Side-chain replacements in a minibinder for a cyclic phosphodiesterase

The target is RNA 2',3'-cyclic phosphodiesterase from Caulobacterales.

Target sequence: MLRLFTAIAIPPEIGEGLLSRQHGIEGARWRPLEAFHITLRFIGDVAENVADDLDEALMQIDAPAFDLTLAGVGHFGEGADIHAVWAGVEDSAPLRRLQKANESAARAAELKPETRIYTPHVTLAYLKRAAVPEVGAWIQAHNLLKSPSFPVDRFGLYSSWQTSAGSVYRLEREYLLRG

Starting binder sequence: MSLTDELEDEEFFFLAELFDDAGNPEGFSELENLEDFDQAEFLELFRRMLEEGKGEFEYRNYTFYYDAETGRAYVRW

Computed backbone of the complex, before any changes:
């Protein structure tokens, strides 16, 4: 079984702007360029036949291409348990529609519905017991992040794999949006 | 001492990434805050899986799996 998710890849030139911000929190596990993505839908560990059904449903998505901009930064967790910092995504109706289409495709493959509110982001680091003032300073330093606009003309179905250097992701299928 | 404080950094980030990639970034915090969490038992199972480089174990309602040769890993609950 493969552990799957759907996502939008971050163009390398946009990712380079994120890399330049990955400092200033002691002990942070900063993510490499190749790990940057915007998750559309977590799928999880599924049997091969479920993955095939999902692929078929994803292929049926008919959505237009659109542009995105990364904007701002944030964190997950509170206080001593802050466990991630991320780059945010400027509000995008096309992105919300694409995410909803991914949810519908998962439901068509009989996966359980996602109940959490969708918060698009690009994870920049995982944190273990990071000093709250350092995280606060980092957020203040990068809160005005605004990337160049970039085109989204496709999304992918990825598998995740654990290595000694952290998670790596493999593109399994790619789905084109209408241009 | 919490599970977070007992884990080596690489062990902690393995679990944090595992839960995040399973769609629950809060899952690690939920695990270590379970009522009557038996830290010694969890650490023994987890470290045995990592040392052997392949295995599956259950702790409470969680299932963990790892295969170092393929890189396949998951957590489920």
């Amino acid at each position: 079984m493969l552990r799957l998710f759907t996502a939008i890849a971050i163009p390398p030139e946009i990712g380079e702007g994120l890399l330049s911000r990955q400092h200033g929190i002691e002990g942070a596990r900063w993510r490499p360029l190749e790990a940057f993505h915007i998750t559309l839908r977590f799928i999880g560990d599924v049997a091969e036949n479920v993955a095939d059904d999902l692929d078929e449903a994803l292929m049926q998505i008919d959505a237009p291409a659109f542009d995105l901009t990364l904007a701002g930064v944030g964190h997950f967790g509170e206080g001593a348990d802050i466990h991630a910092v991320w780059a945010g995504v400027e509000d995008s109706a096309p992105l919300r529609r694409l995410q909803k289409a991914n949810e519908s495709a998962a439901r068509a493959a009989e996966l359980k519905p996602e109940t959490r509110i969708y918060t698009p982001h690009v994870t920049l680091a995982y944190l273990k017991r990071a000093a709250v003032p350092e995280v606060g300073a980092w957020i203040q330093a990068h809160n005005l992040l605004k990337s160049p606009s970039f085109p989204v003309d496709r999304f992918g179905l990825y598998s995740s794999w654990q290595t000694s250097a952290g998670s790596v992701y493999r593109l399994e299928r790619e789905y084109l949006l209408r241009g | 001492m919490s599970l977070t404080d007992e884990l080596e950094d690489e062990e902690f980030f393995f679990l944090a990434e595992l839960f995040d990639d399973a769609g629950n970034p809060e899952g690690f915090s939920e695990l270590e805050n379970l009522e009557d969490f038996d830290q010694a038992e969890f650490l023994e199972l987890f470290r045995r899986m990592l040392e052997e480089g392949k295995g599956e174990f259950e702790y409470r309602n969680y299932t963990f799996y790892y295969d170092a040769e393929t890189g396949r890993a998951y957590v489920r609950w």

All structures here are predictions, and every binding outcome is calculated from them rather than measured.

The first step is F13S. Phe13, in the binder's first helix, rests against the target's Arg29, Tyr126, Leu127 and Lys128. Predicted binding is greatly reduced, and the variant has no reliable bound position. A small, polar serine probably cannot replace the broad nonpolar surface that the ring offers these residues.

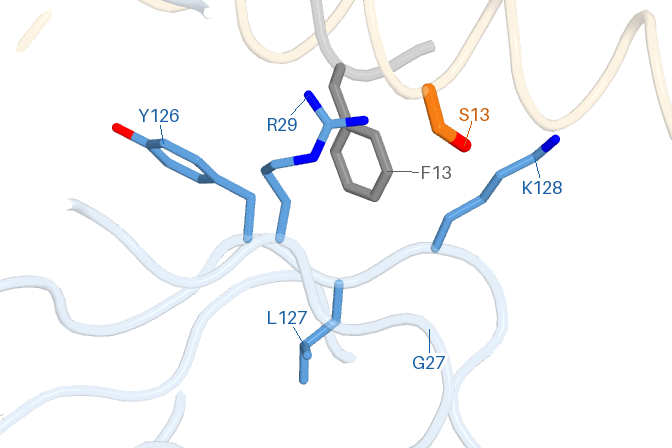
F13S laid onto the parent's pose near target Arg29, Tyr126, Leu127 and Lys128, with the old side chain gray, the new one orange and target residues blue. The close-ups each come from a single predicted structure, whose polar contacts are dashed; a bond that most other predictions lack is treated as absent in the text.

The next replacement, N24L, alters a binder loop residue that only grazes target Arg116. Predicted binding is essentially unchanged. Leucine makes equally little contact, although binder Ala16 now meets target Tyr126. Neither side chain seems to contribute much here, and the parent sequence is kept.

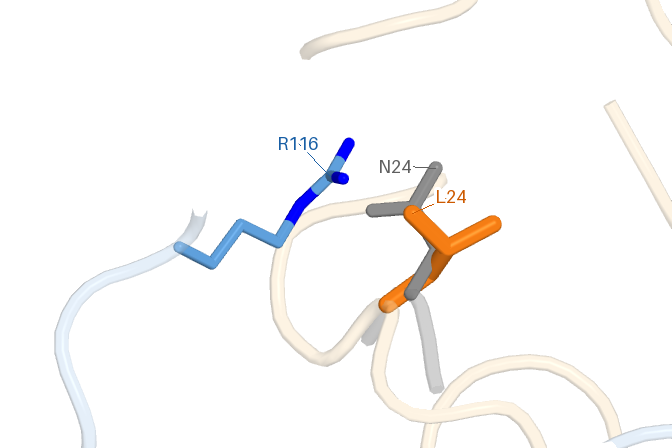
N24L beside target Arg116.

In L7E, the residue replaced lies in the loop before the binder's first helix and hydrogen bonds through its backbone to target Lys128. The variant comes out far behind in the prediction, with no dependable pose. Glutamate has the same backbone groups, so that bond does not explain the result. Leucine may help hold the loop in shape.

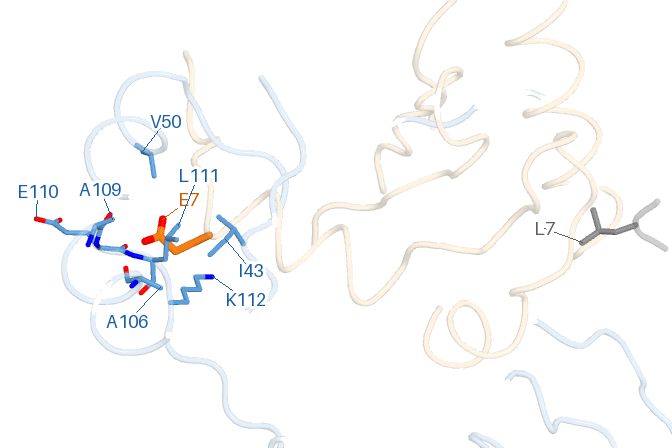
L7E laid onto the parent's pose, with target residues including Ile43, Val50, Glu110 and Leu111.

D20S shortens a side chain in the binder's first helix that lies against target Tyr126 and hydrogen bonds to it. Predicted binding stays about the same. Serine preserves both interactions, while binder Arg72 loses touch with target Trp161. A small polar group appears sufficient at position 20, even without a charge. The parent sequence retains Asp20.

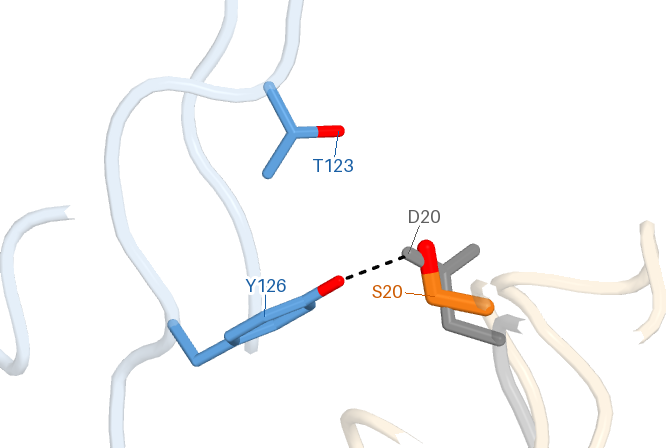
D20S with target Thr123 and Tyr126.

D20R gives the same partner of target Tyr126 a long, positive side chain. This is predicted to diminish binding severely, and no convincing complex forms. Since serine is tolerated, loss of the negative charge is an unlikely cause. More probably, arginine is too large or its positive charge is unwelcome.

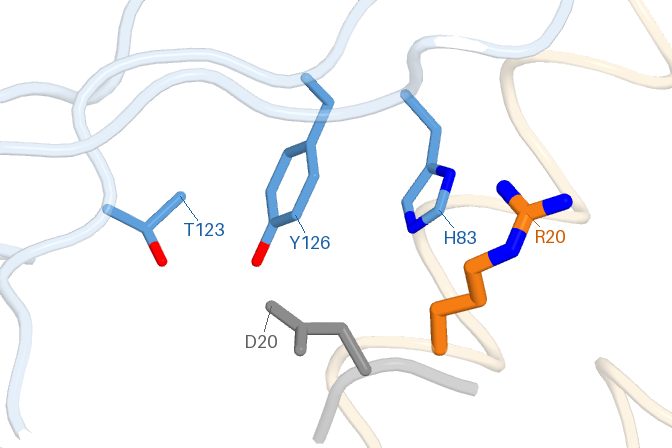
D20R laid onto the parent's pose near target His83, Thr123 and Tyr126.

The following step combines F12I and R72N. Binder Phe12, in the first helix, contacts target Leu127 and Lys128. Binder Arg72, in the third strand, forms a salt bridge with target Asp45, lies against Met1 and Trp161, and hydrogen bonds to the Met1 backbone. Predicted binding is improved, and the variant becomes the parent sequence.

Ile12 settles against target Lys128 and Arg129, whereas Asn72 only skims the target. The binder's opening loop also changes its contacts: the backbones of Thr4 and Leu7 now hydrogen bond to target Arg129, and Thr4 bonds to target Asp81, while Ser2 lets go of Arg129. These bonds may offset the lost salt bridge, but this step cannot divide the credit between the replacements.

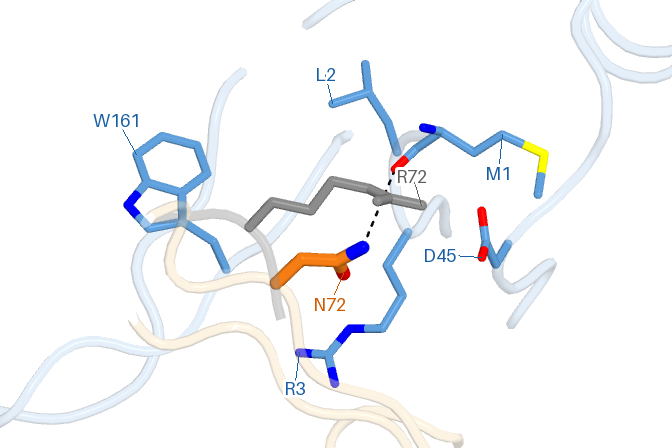
R72N with target Met1, Arg3, Asp45 and Trp161.

D21W and N72L are then made together. Binder Asp21, in the first helix, forms a salt bridge with target Arg3 and hydrogen bonds to Ser167 and Tyr169, while binder Asn72 has only glancing contacts. The pair falls far behind in the prediction. Trp21 spreads over target Arg3, Ser160, Ser167 and Tyr169 and hydrogen bonds to Tyr126 and Tyr169, and Leu72 leans on Arg3. Losing the charge partner of Arg3 is a plausible cause, although the leucine may share responsibility.

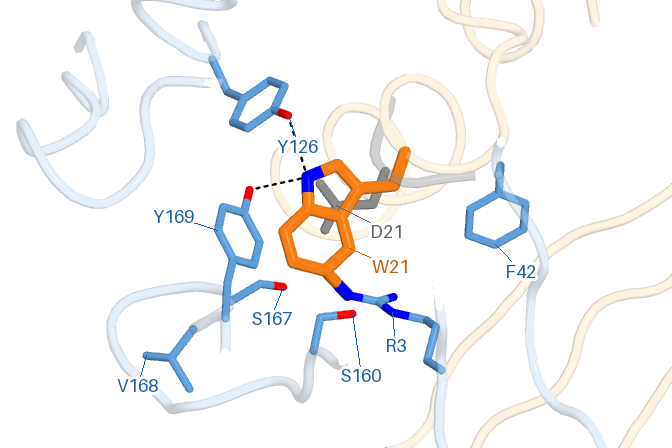
D21W among target Arg3, Tyr126, Ser160, Ser167 and Tyr169.

E26K reverses a charge in the binder's second helix, where Glu26 lies against target Phe76 and hydrogen bonds to the backbone of Gly77. Predicted binding drops sharply, and the binder cannot be placed with confidence. A carboxylate can accept a hydrogen bond from a backbone NH and a lysine side chain cannot, which may account for the loss.

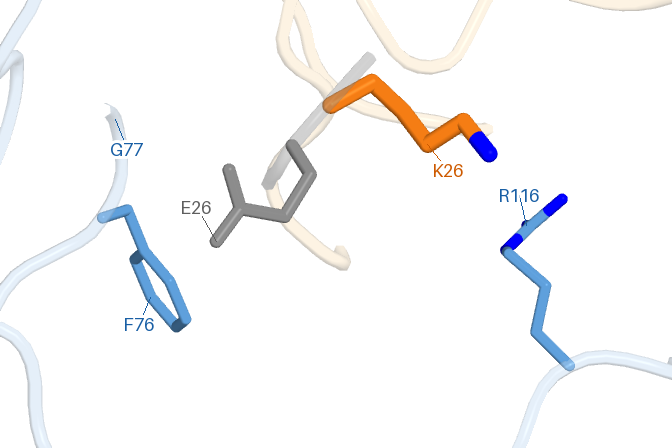
E26K laid onto the parent's pose near target Phe76, Gly77 and Arg116.

D21E adds a methylene group to the binder residue that engages target Arg3, Ser167 and Tyr169. The replacement is predicted to boost binding and joins the parent sequence. Glu21 makes the same kinds of contact with the same partners, so the contacts alone do not explain the gain. Its longer reach may allow better geometry while preserving the negative charge.

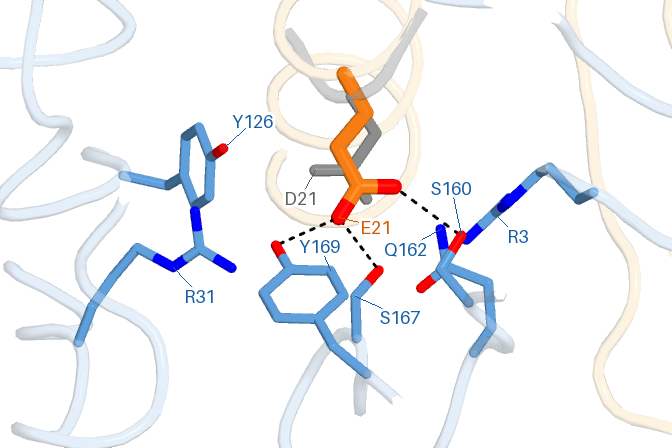
D21E with target residues including Arg3, Ser167 and Tyr169.

S29D introduces an acid into the binder's second helix, at a serine that lightly brushes target Gly77, Glu78, Asp81 and His83. Predicted binding is much reduced. Asp29 makes no lasting contact with the target. Elsewhere, binder Gly23 and Trp77 lose their contacts with target Arg116, and binder Asn72 loses a hydrogen bond it has in this parent to target Asp45. Repulsion from the target's Glu78 and Asp81 could be unsettling the interface.

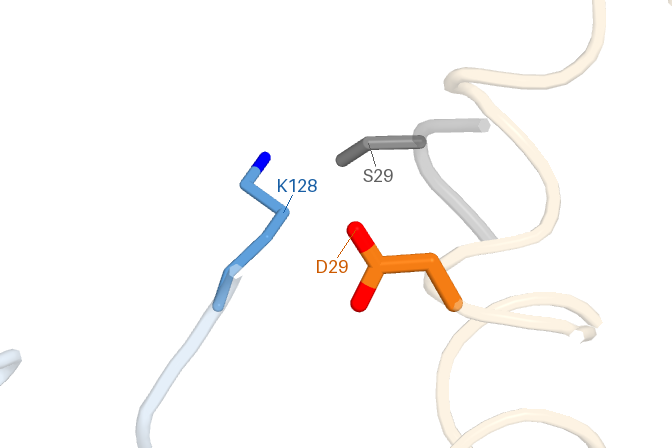
S29D with the parent laid onto the variant's pose and target Lys128 drawn.

I12F restores the original phenylalanine where binder Ile12 contacts target Lys128 and Arg129. The variant comes out behind in the prediction, so isoleucine stays. The ring returns to target Leu127 and Lys128, and the opening loop regains several starting contacts while giving up the backbone bonds from Thr4 and Leu7 to target Arg129. Because only position 12 changes, this step supports a benefit from isoleucine itself, probably through letting the loop lie more favorably along the target.

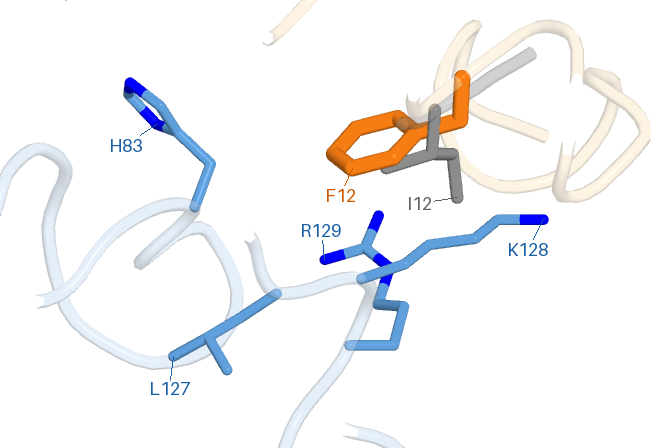
I12F with target Leu127, Lys128 and Arg129.

E10D shortens the acid in the binder's first helix that forms a salt bridge with target Arg29. Predicted binding is about level, and the parent sequence keeps Glu10. Aspartate scarcely reaches the arginine, which suggests that this salt bridge adds little.

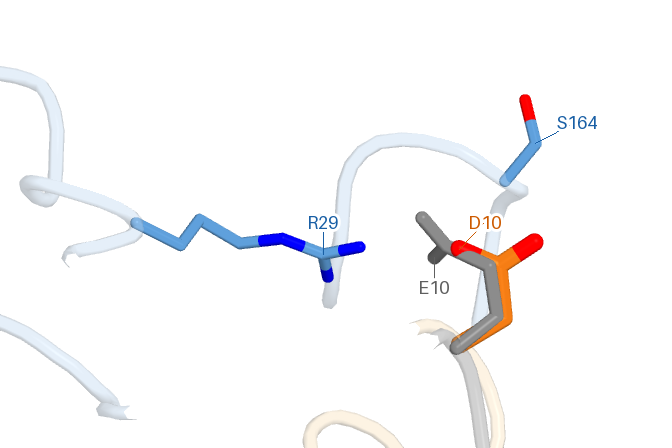
E10D with target Arg29 and Ser164.

E26Q puts an amide in place of the binder carboxylate that meets target Phe76 and the Gly77 backbone. Predicted binding is greatly reduced, and no trustworthy pose emerges. Glutamine is nearly the same size as glutamate and can still accept a hydrogen bond. Taken with the lysine result, this points to a need for the charged carboxylate, which is the stronger acceptor.

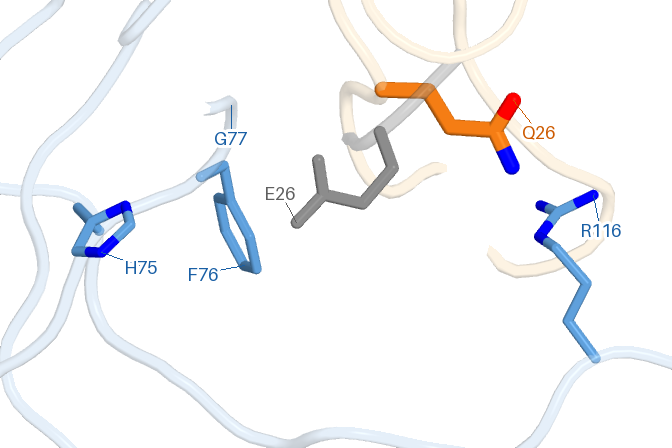
E26Q laid onto the parent's pose near target His75, Phe76, Gly77 and Arg116.

Another step pairs F28V with S29D in the binder's second helix. Phe28 rests on target His83, and Ser29 sits at the edge of the target's Gly77, Glu78, Asp81 and His83. The combination is predicted to diminish binding considerably. Val28 has no stable target contact, and Asp29 lies close to the like-charged target Asp81, in keeping with the proposed repulsion. Since S29D alone already carries a large predicted penalty, the cost of losing the ring cannot be judged.

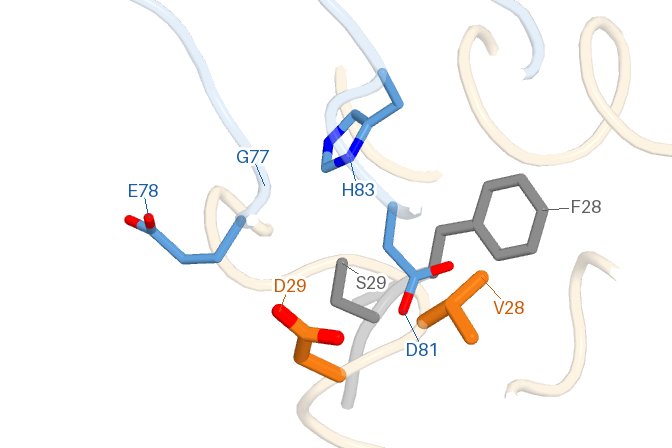
F28V and S29D with target Gly77, Glu78, Asp81 and His83.

W77Q replaces the binder's C-terminal tryptophan, which lies against target Arg116. The variant comes out ahead in the prediction and is adopted as the parent sequence. Gln77 hydrogen bonds to Arg116 and, through its backbone, to target Lys112. Binder Glu32 also gains a hydrogen bond to target His83, while binder Ala16 loses contact with that histidine. A flexible polar residue seems to suit these basic target loop residues better than a bulky ring.

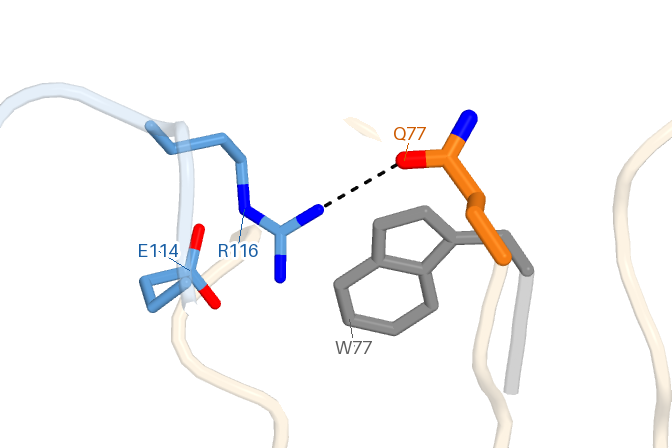
W77Q with target Glu114 and Arg116.

A22Y and G23S enlarge neighboring residues at the end of the binder's first helix. Ala22 touches target Phe42, and both backbones hydrogen bond to target Arg116. Predicted binding falls steeply. Tyr22 still meets Phe42, but both bonds to Arg116 disappear and the binder shifts. The salt bridges from binder Asp9 to target Lys128 and from binder Glu17 to target Arg31 also break. The tyrosine may be too bulky, or the turn may require glycine's backbone freedom; the step does not distinguish these causes.

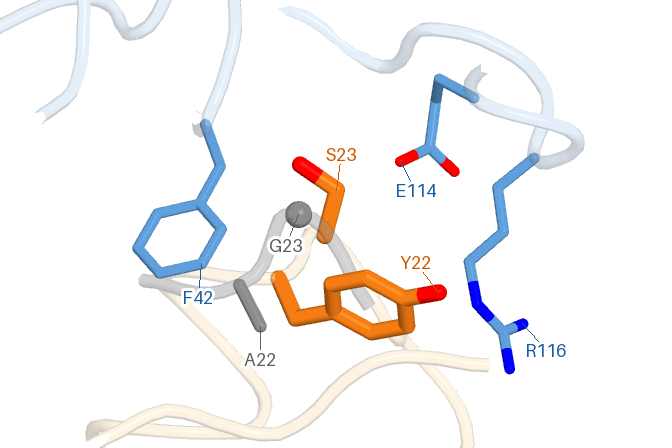
A22Y and G23S with target Phe42, Glu114 and Arg116.

T4V exchanges a hydroxyl for a methyl group in the binder's opening loop, where Thr4 hydrogen bonds through its backbone to target Arg129. Predicted binding is reduced. Valine keeps that bond and presses against target Asp81, while binder Glu32 loses its contacts with target Asp81 and His83. A nonpolar group is probably a poorer neighbor for the Asp81 carboxylate than a hydroxyl.

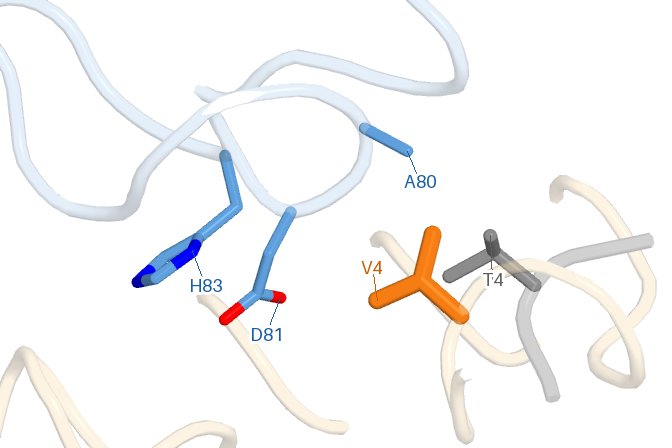
T4V with target Ala80, Asp81 and His83.

E26R places arginine at the binder position that contacts target Phe76 and the Gly77 backbone. The variant lands far behind in the prediction and has no well-defined bound position. Like lysine and glutamine, arginine lacks the carboxylate that this site appears to need.

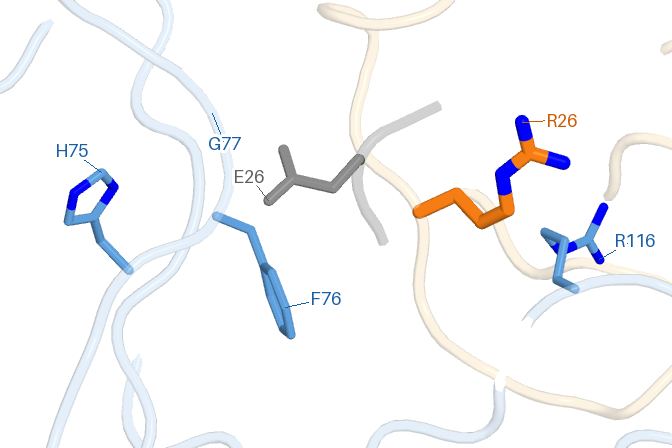
E26R laid onto the parent's pose near target His75, Phe76, Gly77 and Arg116.

The best design carries F12I, D21E, R72N and W77Q. Its predicted binding is much improved over the starting binder, and its interface is modelled with confidence.

Final binder sequence: MSLTDELEDEEIFFLAELFDEAGNPEGFSELENLEDFDQAEFLELFRRMLEEGKGEFEYRNYTFYYDAETGNAYVRQ

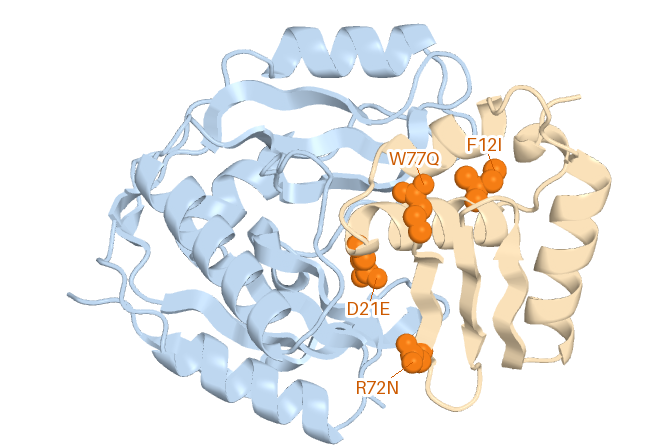
The final complex, with the target pale blue, the binder pale orange and side chains that differ from the start as orange spheres.

For this target, the predictions favor a first helix that presents nonpolar side chains to the target's Tyr126 to Arg129 segment, with phenylalanine rather than serine at binder position 13 and isoleucine rather than phenylalanine at 12. They favor glutamate at binder position 21, facing target Arg3, Ser167 and Tyr169, and at 26, facing target Phe76 and Gly77. Binder position 20 suits a small polar residue beside target Tyr126, and position 77 suits glutamine beside target Lys112 and Arg116.

The predictions also favor keeping binder Thr4 and Leu7, whose backbones bond to target Arg129, and the compact Ala22 and Gly23 pair at target Arg116. Binder positions 10 and 24 tolerate the replacements tried, and the separate value of Asn72 remains unknown. The changes to avoid, as modelled, are removing the carboxylate at binder position 26, placing arginine at 20, combining tryptophan at 21 with leucine at 72, enlarging 22 and 23 together, and adding an acid at 29 near the target's Glu78 and Asp81.